# Reshaping a minibinder for a Brevundimonas helix-turn-helix protein

The surface this binder covers lies on a helix-turn-helix domain-containing protein from Brevundimonas sp. It joins two distant stretches of the chain: a loop and helix rich in valine and leucine near the N-terminus, and a later helix bearing neighboring tryptophans, followed by a polar loop.

Target sequence: MHFRPAANDVLVAEDLAFVQWFGVSAGRARVLSMLWRAQGEIVSASCFGLSRRSVYVYVSELRMALDPGAIHTRSKSGYALTQSGLDECRAALGAMHRWWSSEAAESRSLAA

Starting minibinder, 67 residues: RSEEFREQARAVLAEVVAEHGPSFEVLRDRGLEHLGQFVHENPDISAEEIVSLMPDLKEIVFEILNQ

Backbone model:
Amino acid sequence: MHFRPAANDVLVAEDLAFVQWFGVSAGRARVLSMLWRAQGEIVSASCFGLSRRSVYVYVSELRMALDPGAIHTRSKSGYALTQSGLDECRAALGAMHRWWSSEAAESRSLAA
Amino acid sequence: RSEEFREQARAVLAEVVAEHGPSFEVLRDRGLEHLGQFVHENPDISAEEIVSLMPDLKEIVFEILNQ
């Protein structure tokens, strides 16, 4: 949808890292990045630029891609990454950085 | 789409080299910015397709750096 084109339409490096590392779609990576930028603070369900149903579905799929405990639902408030979710996102971003740096030294599997 | 992406990326990064010199960090960051824009311009692109373009981008960046 185009209502928020600058905020919702162009993926940045961390979004792309999440697509690559977790194998999630661009939209789901964007939701994950918003949760990541909040650093474990609650993000209201209305902040994602999606219907509440879409956010619910996206979060469910992100739990499958990361782990069931990666995202807390805060009743009536929204969603937050747990420490486990933060650790997984940090690992993904670190792995992407190392993948870029590995050309001269070694091949690197992105499935790790 | 891979050929289109590669041609565009080479053109963008050649301009980056002309402007800023052949810096890995700058080429990486500008290349990723271009990939994000490419995904925006191709809204039906799948996660699998995006993942396949990442090695293409990396190859172009290092091709330029090894000139």
């Amino acid at each position: 949808m185009h209502f928020r084109p600058a905020a919702n339409d162009v993926l940045v490096a961390e979004d792309l890292a999440f697509v690559q590392w977790f194998g999630v779609s661009a939209g789901r990576a964007r939701v994950l990045s918003m949760l990541w930028r909040a650093q474990g603070e609650i993000v209201s369900a209305s902040c994602f630029g999606l219907s509440r149903r879409s956010v619910y579905v996206y979060v469910s799929e992100l739990r499958m891609a990361l782990d069931p405990g990666a995202i807390h639902t805060r009743s009536k408030s929204g969603y937050a990454l747990t420490q486990s979710g933060l650790d997984e996102c940090r690992a993904a971003l670190g792995a992407m950085h190392r993948w870029w740096s590995s050309e001269a030294a070694e091949s690197r599997s992105l499935a790790a | 789409r891979s050929e289109e992406f590669r041609e565009q990326a080479r053109a963008v990064l050649a301009e980056v080299v002309a402007e800023h010199g052949p810096s890995f960090e700058v080429l990486r960051d500008r290349g990723l910015e271009h990939l994000g824009q490419f995904v925006h311009e191709n809204p039906d692109i799948s996660a699998e397709e995006i993942v396949s373009l990442m090695p293409d981008l990396k190859e172009i960046v290092f091709e330029i750096l090894n000139q």

The binder's second and third helices lie across this surface. Its F24, R28, L32, L57, K58 and V61 gather around target W100, while its L35, V39, H40, I50 and V51 cover the target's N-terminal stretch from V10 to Q20.

However plausible they look, all structures and binding effects here are computed, not measured. Each mutant is built on the best design so far and compared with it, and its mutations carry forward only if it comes out ahead.

## G36->N/L57->Y

Binder G36, in helix 2, only grazes target V10, L11 and L16, while L57, in helix 3, rests against target W100. With both mutations in place, the binder is predicted to bind far worse.

No reliable bound arrangement emerges. Both replacements are larger and may crowd the interface, though either could be responsible.

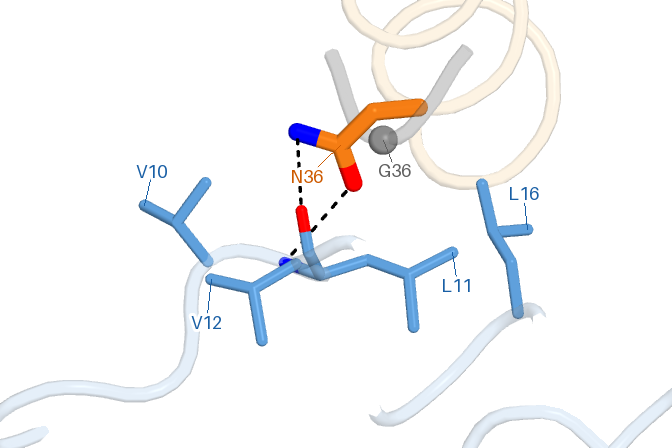
G36->N beside target V10, L11, V12 and L16, with the old residue in gray, the new side chain in orange and the target's residues in blue. Here and below, any dashes link polar atoms that lie close in one sampled model; the discussion ignores those that don't recur across predictions.

## R28->W/H40->K

In binder helix 2, R28 lies against target W100 and H40 against target V10. When modeled, this pair of mutations appears to impair binding severely.

The mutant cannot be placed on the target with confidence. A rigid tryptophan may fit poorly where a flexible arginine lay, and lysine brings charge toward a nonpolar valine.

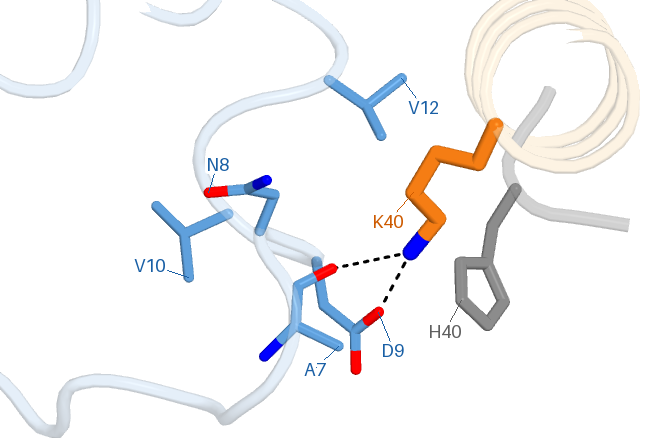
H40->K near target N8, D9 and V10.

## K58->W/V61->I

Binder K58, in helix 3, touches target W99, W100 and E103 and hydrogen-bonds to the target's W99 backbone and S102. Binder V61 also meets target W100. For this mutant, predicted association is strongly disfavored relative to the best design so far.

There is no dependable complex to inspect. Tryptophan lacks lysine's slender stem and amino tip, so it probably cannot make the same bonds, and the larger isoleucine may add strain.

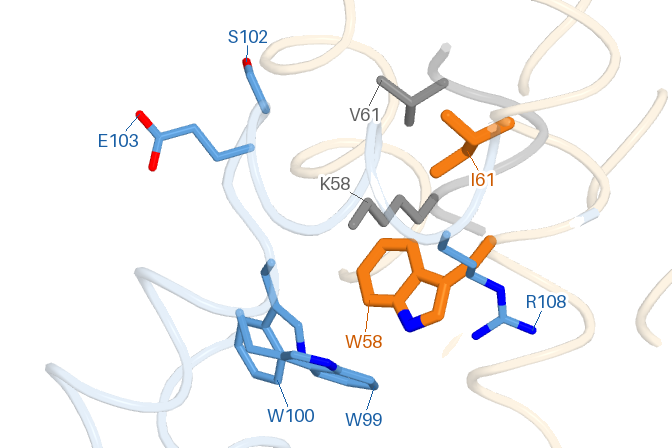
K58->W/V61->I with target W99, W100, S102 and E103.

## F24->R/L57->A

Binder F24 and L57 reach target W100 from helices 2 and 3, respectively. The computed verdict on replacing both: far worse.

Binder A57 still touches that tryptophan, but R24 finds no lasting partner. Losing an aromatic ring and most of a leucine likely thins the hydrophobic cover around target W100.

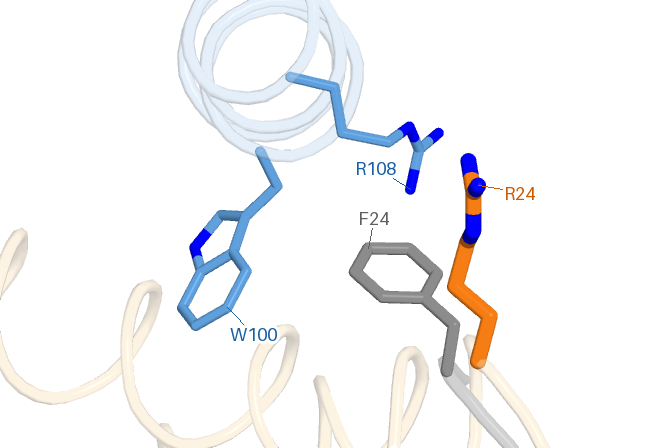
F24->R with target W100 and R108.

## H40->F/F62->Q

Binder H40 sits against target V10, and F62, in helix 3, against target E103. With these mutations in place, the binder is expected to bind less well.

Binder F40 keeps target V10 and adds N8, whereas Q62 merely brushes target S102 and E103. Weaker packing at position 62 may outweigh anything the new ring offers.

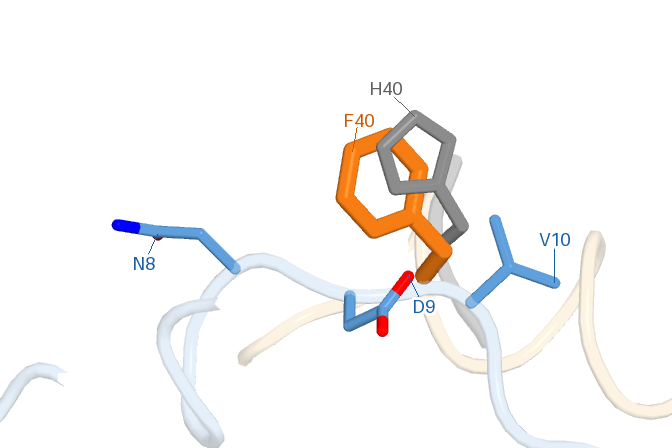
H40->F beside target N8, D9 and V10.

## H40->S/F62->Q

Serine now replaces the binder histidine touching target V10, and glutamine again replaces the phenylalanine on target E103. In the model, the combination appears to weaken binding.

Neither new side chain holds a steady contact. The mutation shared with the previous mutant, F62->Q, is a natural suspect, although it is never tested alone.

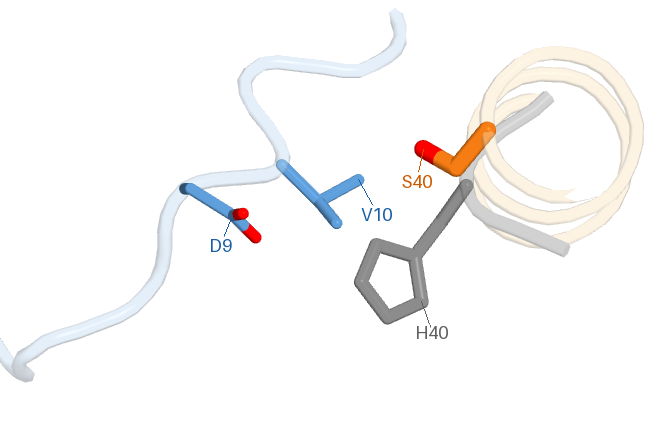
H40->S beside target D9 and V10.

## I45->L/I60->M

Binder I45 lies in the loop between helices 2 and 3, and I60 in helix 3. Neither has a stable contact with the target. For the binder carrying these mutations, predicted association is favored over the best design so far, and both carry forward.

The new residues also stay off the target, but binder A47 now meets target V24 and binder N66 hydrogen-bonds to target E103. Direct contacts at the mutated sites do not explain the gain, which might come from repacking within the binder.

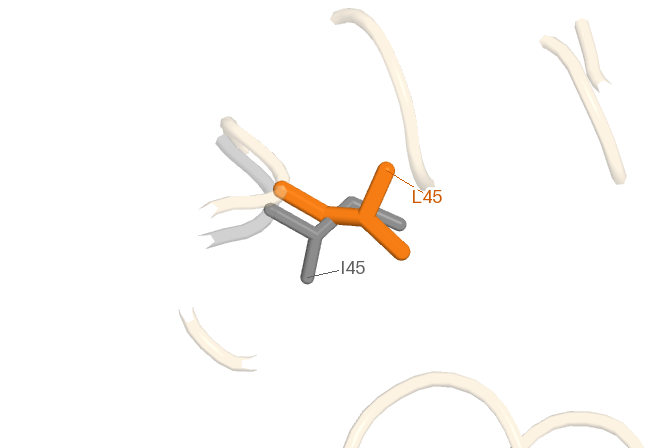
I45->L, with no target residue close enough to be drawn.

## R28->Q/M54->L

Binder R28 leans on target W100, and M54, in helix 3, spans target Q20 and W99. The prediction for this pair: much weaker binding.

Both replacements keep those partners, and contacts are even added, including binder L54 and L32 with target M96. However, hydrogen bonds vanish between binder K58 and the target S102 backbone, and between binder N66 and target E103. The extra packing may not compensate for them.

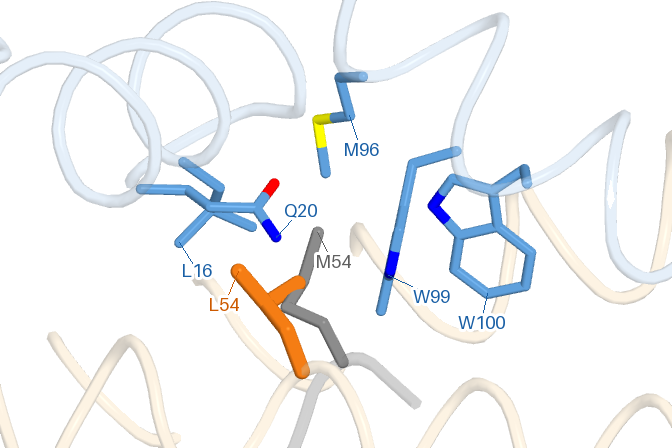
M54->L among target L16, Q20, M96, W99 and W100.

## E15->A/P55->H

Binder E15, in helix 1, has no regular target partner, and P55, in helix 3, only skims target W99. With these mutations in place, the binder is predicted to bind better, and both are kept.

Binder H55 now rests on target W99, and binder M54 reaches target L16, while A15 stays out of the interface. Histidine offers a flat ring to the tryptophan, and removing proline may steady the helix. Helix-friendly alanine could contribute as well.

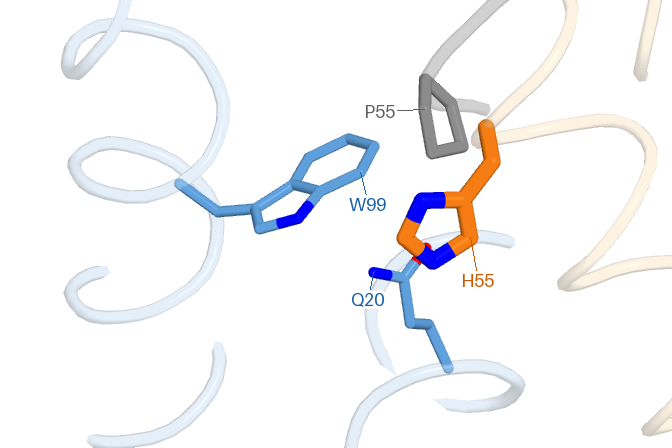
P55->H beside target Q20 and W99.

## F24->N/F62->L

Binder F24 touches target W100, and F62 at this stage covers target E103 and A104. Modeling the loss of both rings suggests impaired binding.

Binder N24 hydrogen-bonds to target W100, but L62 scarcely reaches target S102 and E103. Despite some new contacts elsewhere, binder L32 loses target W100 and binder K58 loses target E103. A new hydrogen bond seems not to make up for the broad aromatic surfaces removed.

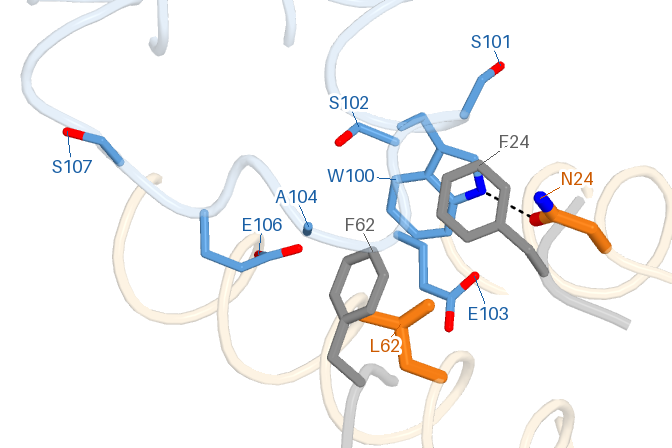
F24->N/F62->L with target W100, S102, E103 and A104.

## Q37->D/K58->L

Binder Q37, in helix 2, contacts target V10, while K58 lies along target W99, W100 and E103 and bonds to the W99 backbone. For this mutant, computed association is heavily disfavored against the best design so far.

No convincing binding mode is found. Leucine's side chain cannot donate a hydrogen bond, and aspartate puts a negative charge near a hydrophobic residue. Either could contribute.

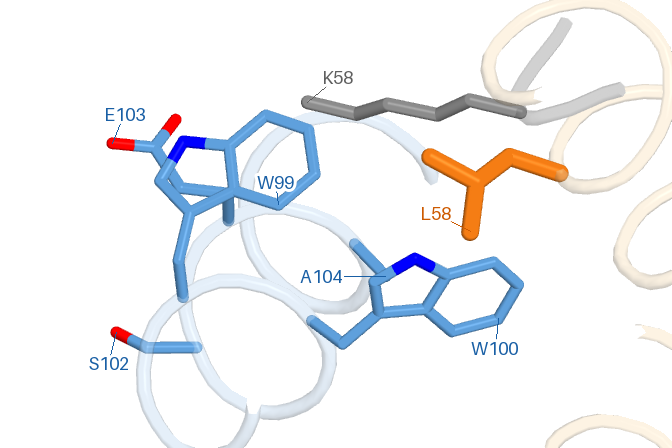
K58->L with target W99, W100, S102 and E103.

## R28->F/Q37->M

Both mutations make binder helix 2 more hydrophobic, where R28 meets target W100 and Q37 meets target V10. The predicted result: far worse.

Binder F28 remains on target W100, but M37 hardly touches target V10. Helix 3 contacts shift too: binder N66 regains its bond to target E103, yet binder M54 loses target W99 and binder V61 loses target W100. The fit around the tryptophans may be disturbed.

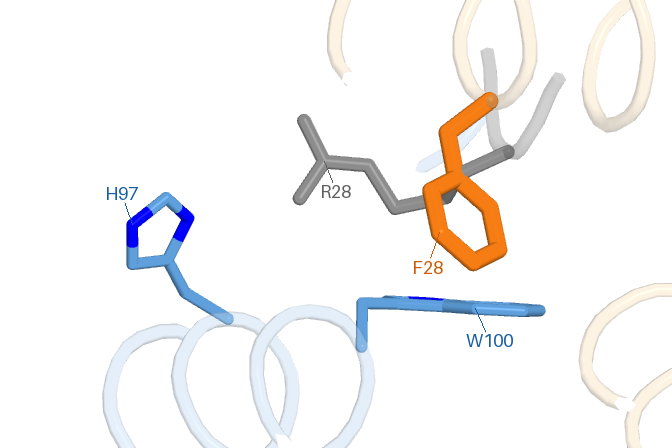
R28->F beside target H97 and W100.

## R28->M/F62->K

This mutant removes a positive charge at binder R28, beside target W100, and adds one at F62, which covers target E103 and A104. With both changes in place, binding is expected to be much poorer.

Binder M28 still meets target W100, but K62 forms no lasting contact, even with a glutamate nearby. Binder V61 also parts from target W100, and binder K58 from target E103. Opposite charges alone seem insufficient to replace the lost packing.

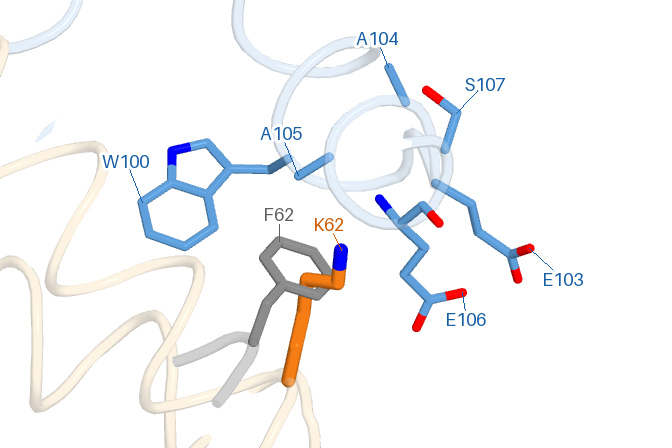
F62->K near target W100, E103 and A104.

## E7->T/H40->T

Binder E7, in helix 1, makes no consistent target contact, while H40 lies against target D9 and V10. When modeled, the two threonines appear to enhance binding, and both carry forward.

Binder T40 keeps the contact with target V10 and hydrogen-bonds to the backbone of target L11. Its methyl and hydroxyl groups plausibly suit a loop offering both nonpolar side chains and exposed backbone. The serine tried earlier lacks that methyl and holds no contact. Binder T7 stays off the target, though an indirect contribution remains possible.

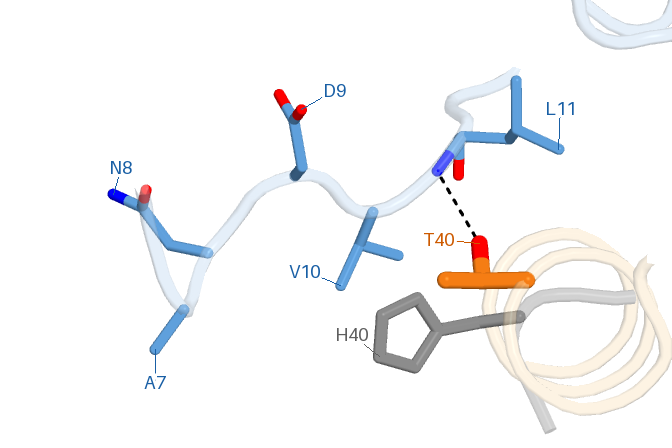
H40->T beside target D9, V10 and L11.

## Q37->E/A47->L

Binder Q37 now only brushes target V10 and L11, and A47, in helix 3, lightly touches target V19, G23, V24 and S25. For the binder carrying these mutations, predicted association is less favorable than for the best design so far.

Binder L47 settles against target V19 and G23, while E37 remains marginal. The contacts do not explain the decline.

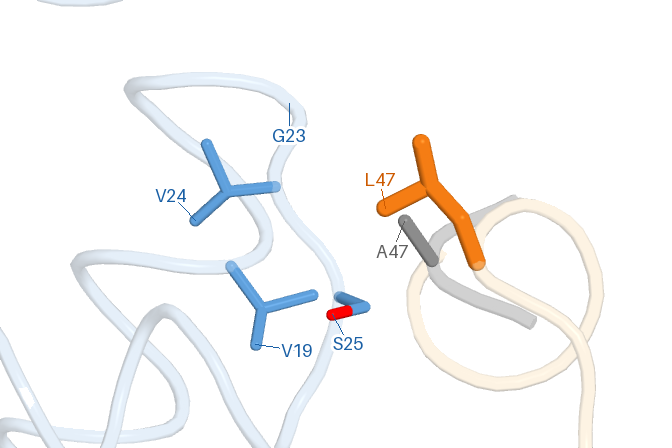
A47->L with target V19, G23, V24 and S25.

## T40->D/K58->N

Both binder residues hydrogen-bond to the target's backbone, T40 at target L11 and K58 at target W99, with K58 also bonding to target S102. The computed call: far worse.

The mutant has no trustworthy placement on the target. Asparagine is probably too short to stand in for lysine, and aspartate trades threonine's methyl and hydroxyl for a charge near target D9.

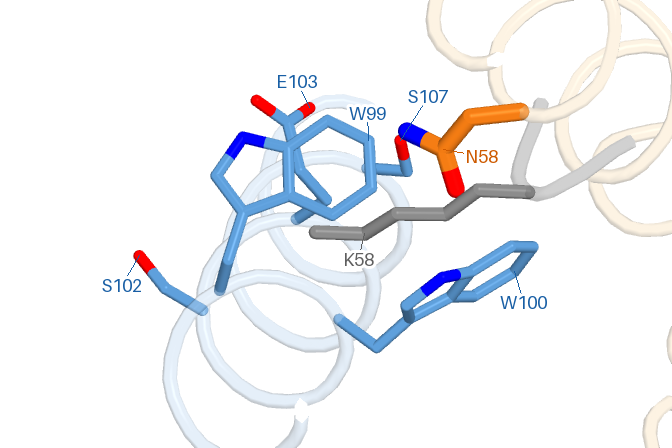
K58->N with target W99, W100, S102 and E103.

## V39->L/K58->R

Binder V39, in helix 2, rests on target L11, while K58 lies across both target tryptophans and bonds to target W99 and S102. With these mutations in place, the binder is predicted to bind much less well.

Both replacements preserve those interactions, and binder R58 adds target E103. Binder T40, however, switches its backbone hydrogen bond from target L11 to D9. The larger leucine may nudge helix 2, though the contacts hardly account for so large a drop.

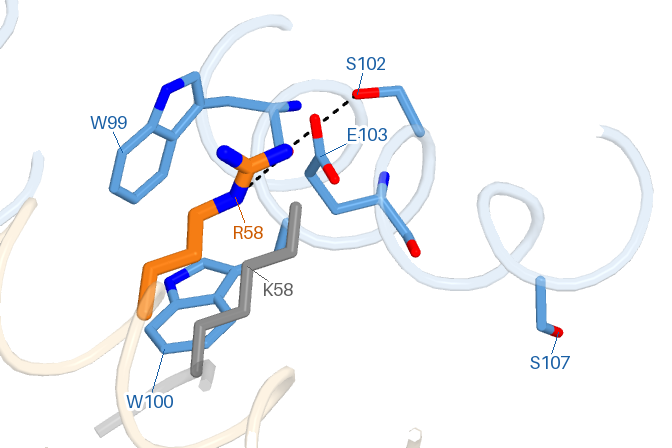
K58->R with target W99, W100, S102 and E103.

## L35->F/K58->R

Arginine again replaces the binder lysine on target W99, W100 and S102, this time alongside a mutation at L35, which touches target L16 from helix 2. The modeled pair appears to impair binding.

Binder F35 stays on target L16, and binder V39 joins it, but binder L32 loses target A13. Binder R58 keeps the bond to the target W99 backbone and drops the one to S102. Both arginine mutants fall behind, suggesting that lysine fits better, although neither isolates that change.

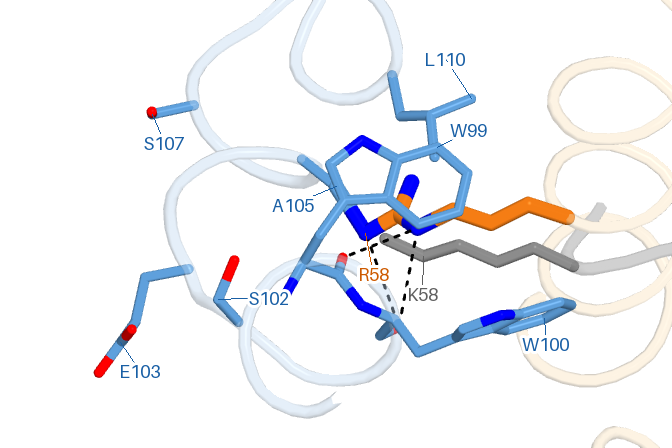
K58->R near target W99, W100, S102 and S107.

## What this target wants from a binder

The best design overall carries E7->T/E15->A/H40->T/I45->L/P55->H/I60->M. It is predicted to bind far better than the starting design, with a confidently modeled interface.

Final sequence: RSEEFRTQARAVLAAVVAEHGPSFEVLRDRGLEHLGQFVTENPDLSAEEIVSLMHDLKEMVFEILNQ

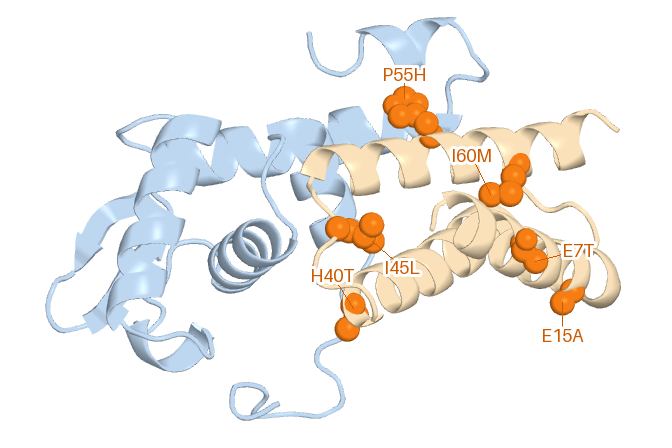
The whole final complex, with the target in pale blue, the binder in pale orange and the side chains that differ from the start as orange spheres.

The predictions favor enclosing target W100 with binder F24, L32, L57 and V61, together with arginine at position 28. Beside target W99, they favor methionine at binder position 54, histidine at 55 and lysine at 58, whose stem packs on the tryptophans while its tip can bond to the target's W99 backbone and S102. Target E103 is best served by an aromatic binder F62 and a hydrogen-bonding N66.

Along the target's N-terminal stretch, the predictions favor aliphatic side chains at binder positions 35, 39, 50 and 51, and a threonine at 40 that both packs and bonds to backbone. Changes away from the interface can help too, as I45->L/I60->M suggests.

Because the mutations come in pairs, individual preferences remain inferences. Still, the predictions argue against replacing binder R28 or K58, removing the rings of F24 or F62, making position 37 acidic, or adding bulk at 35, 36, 39 or 47, even where that creates new contacts.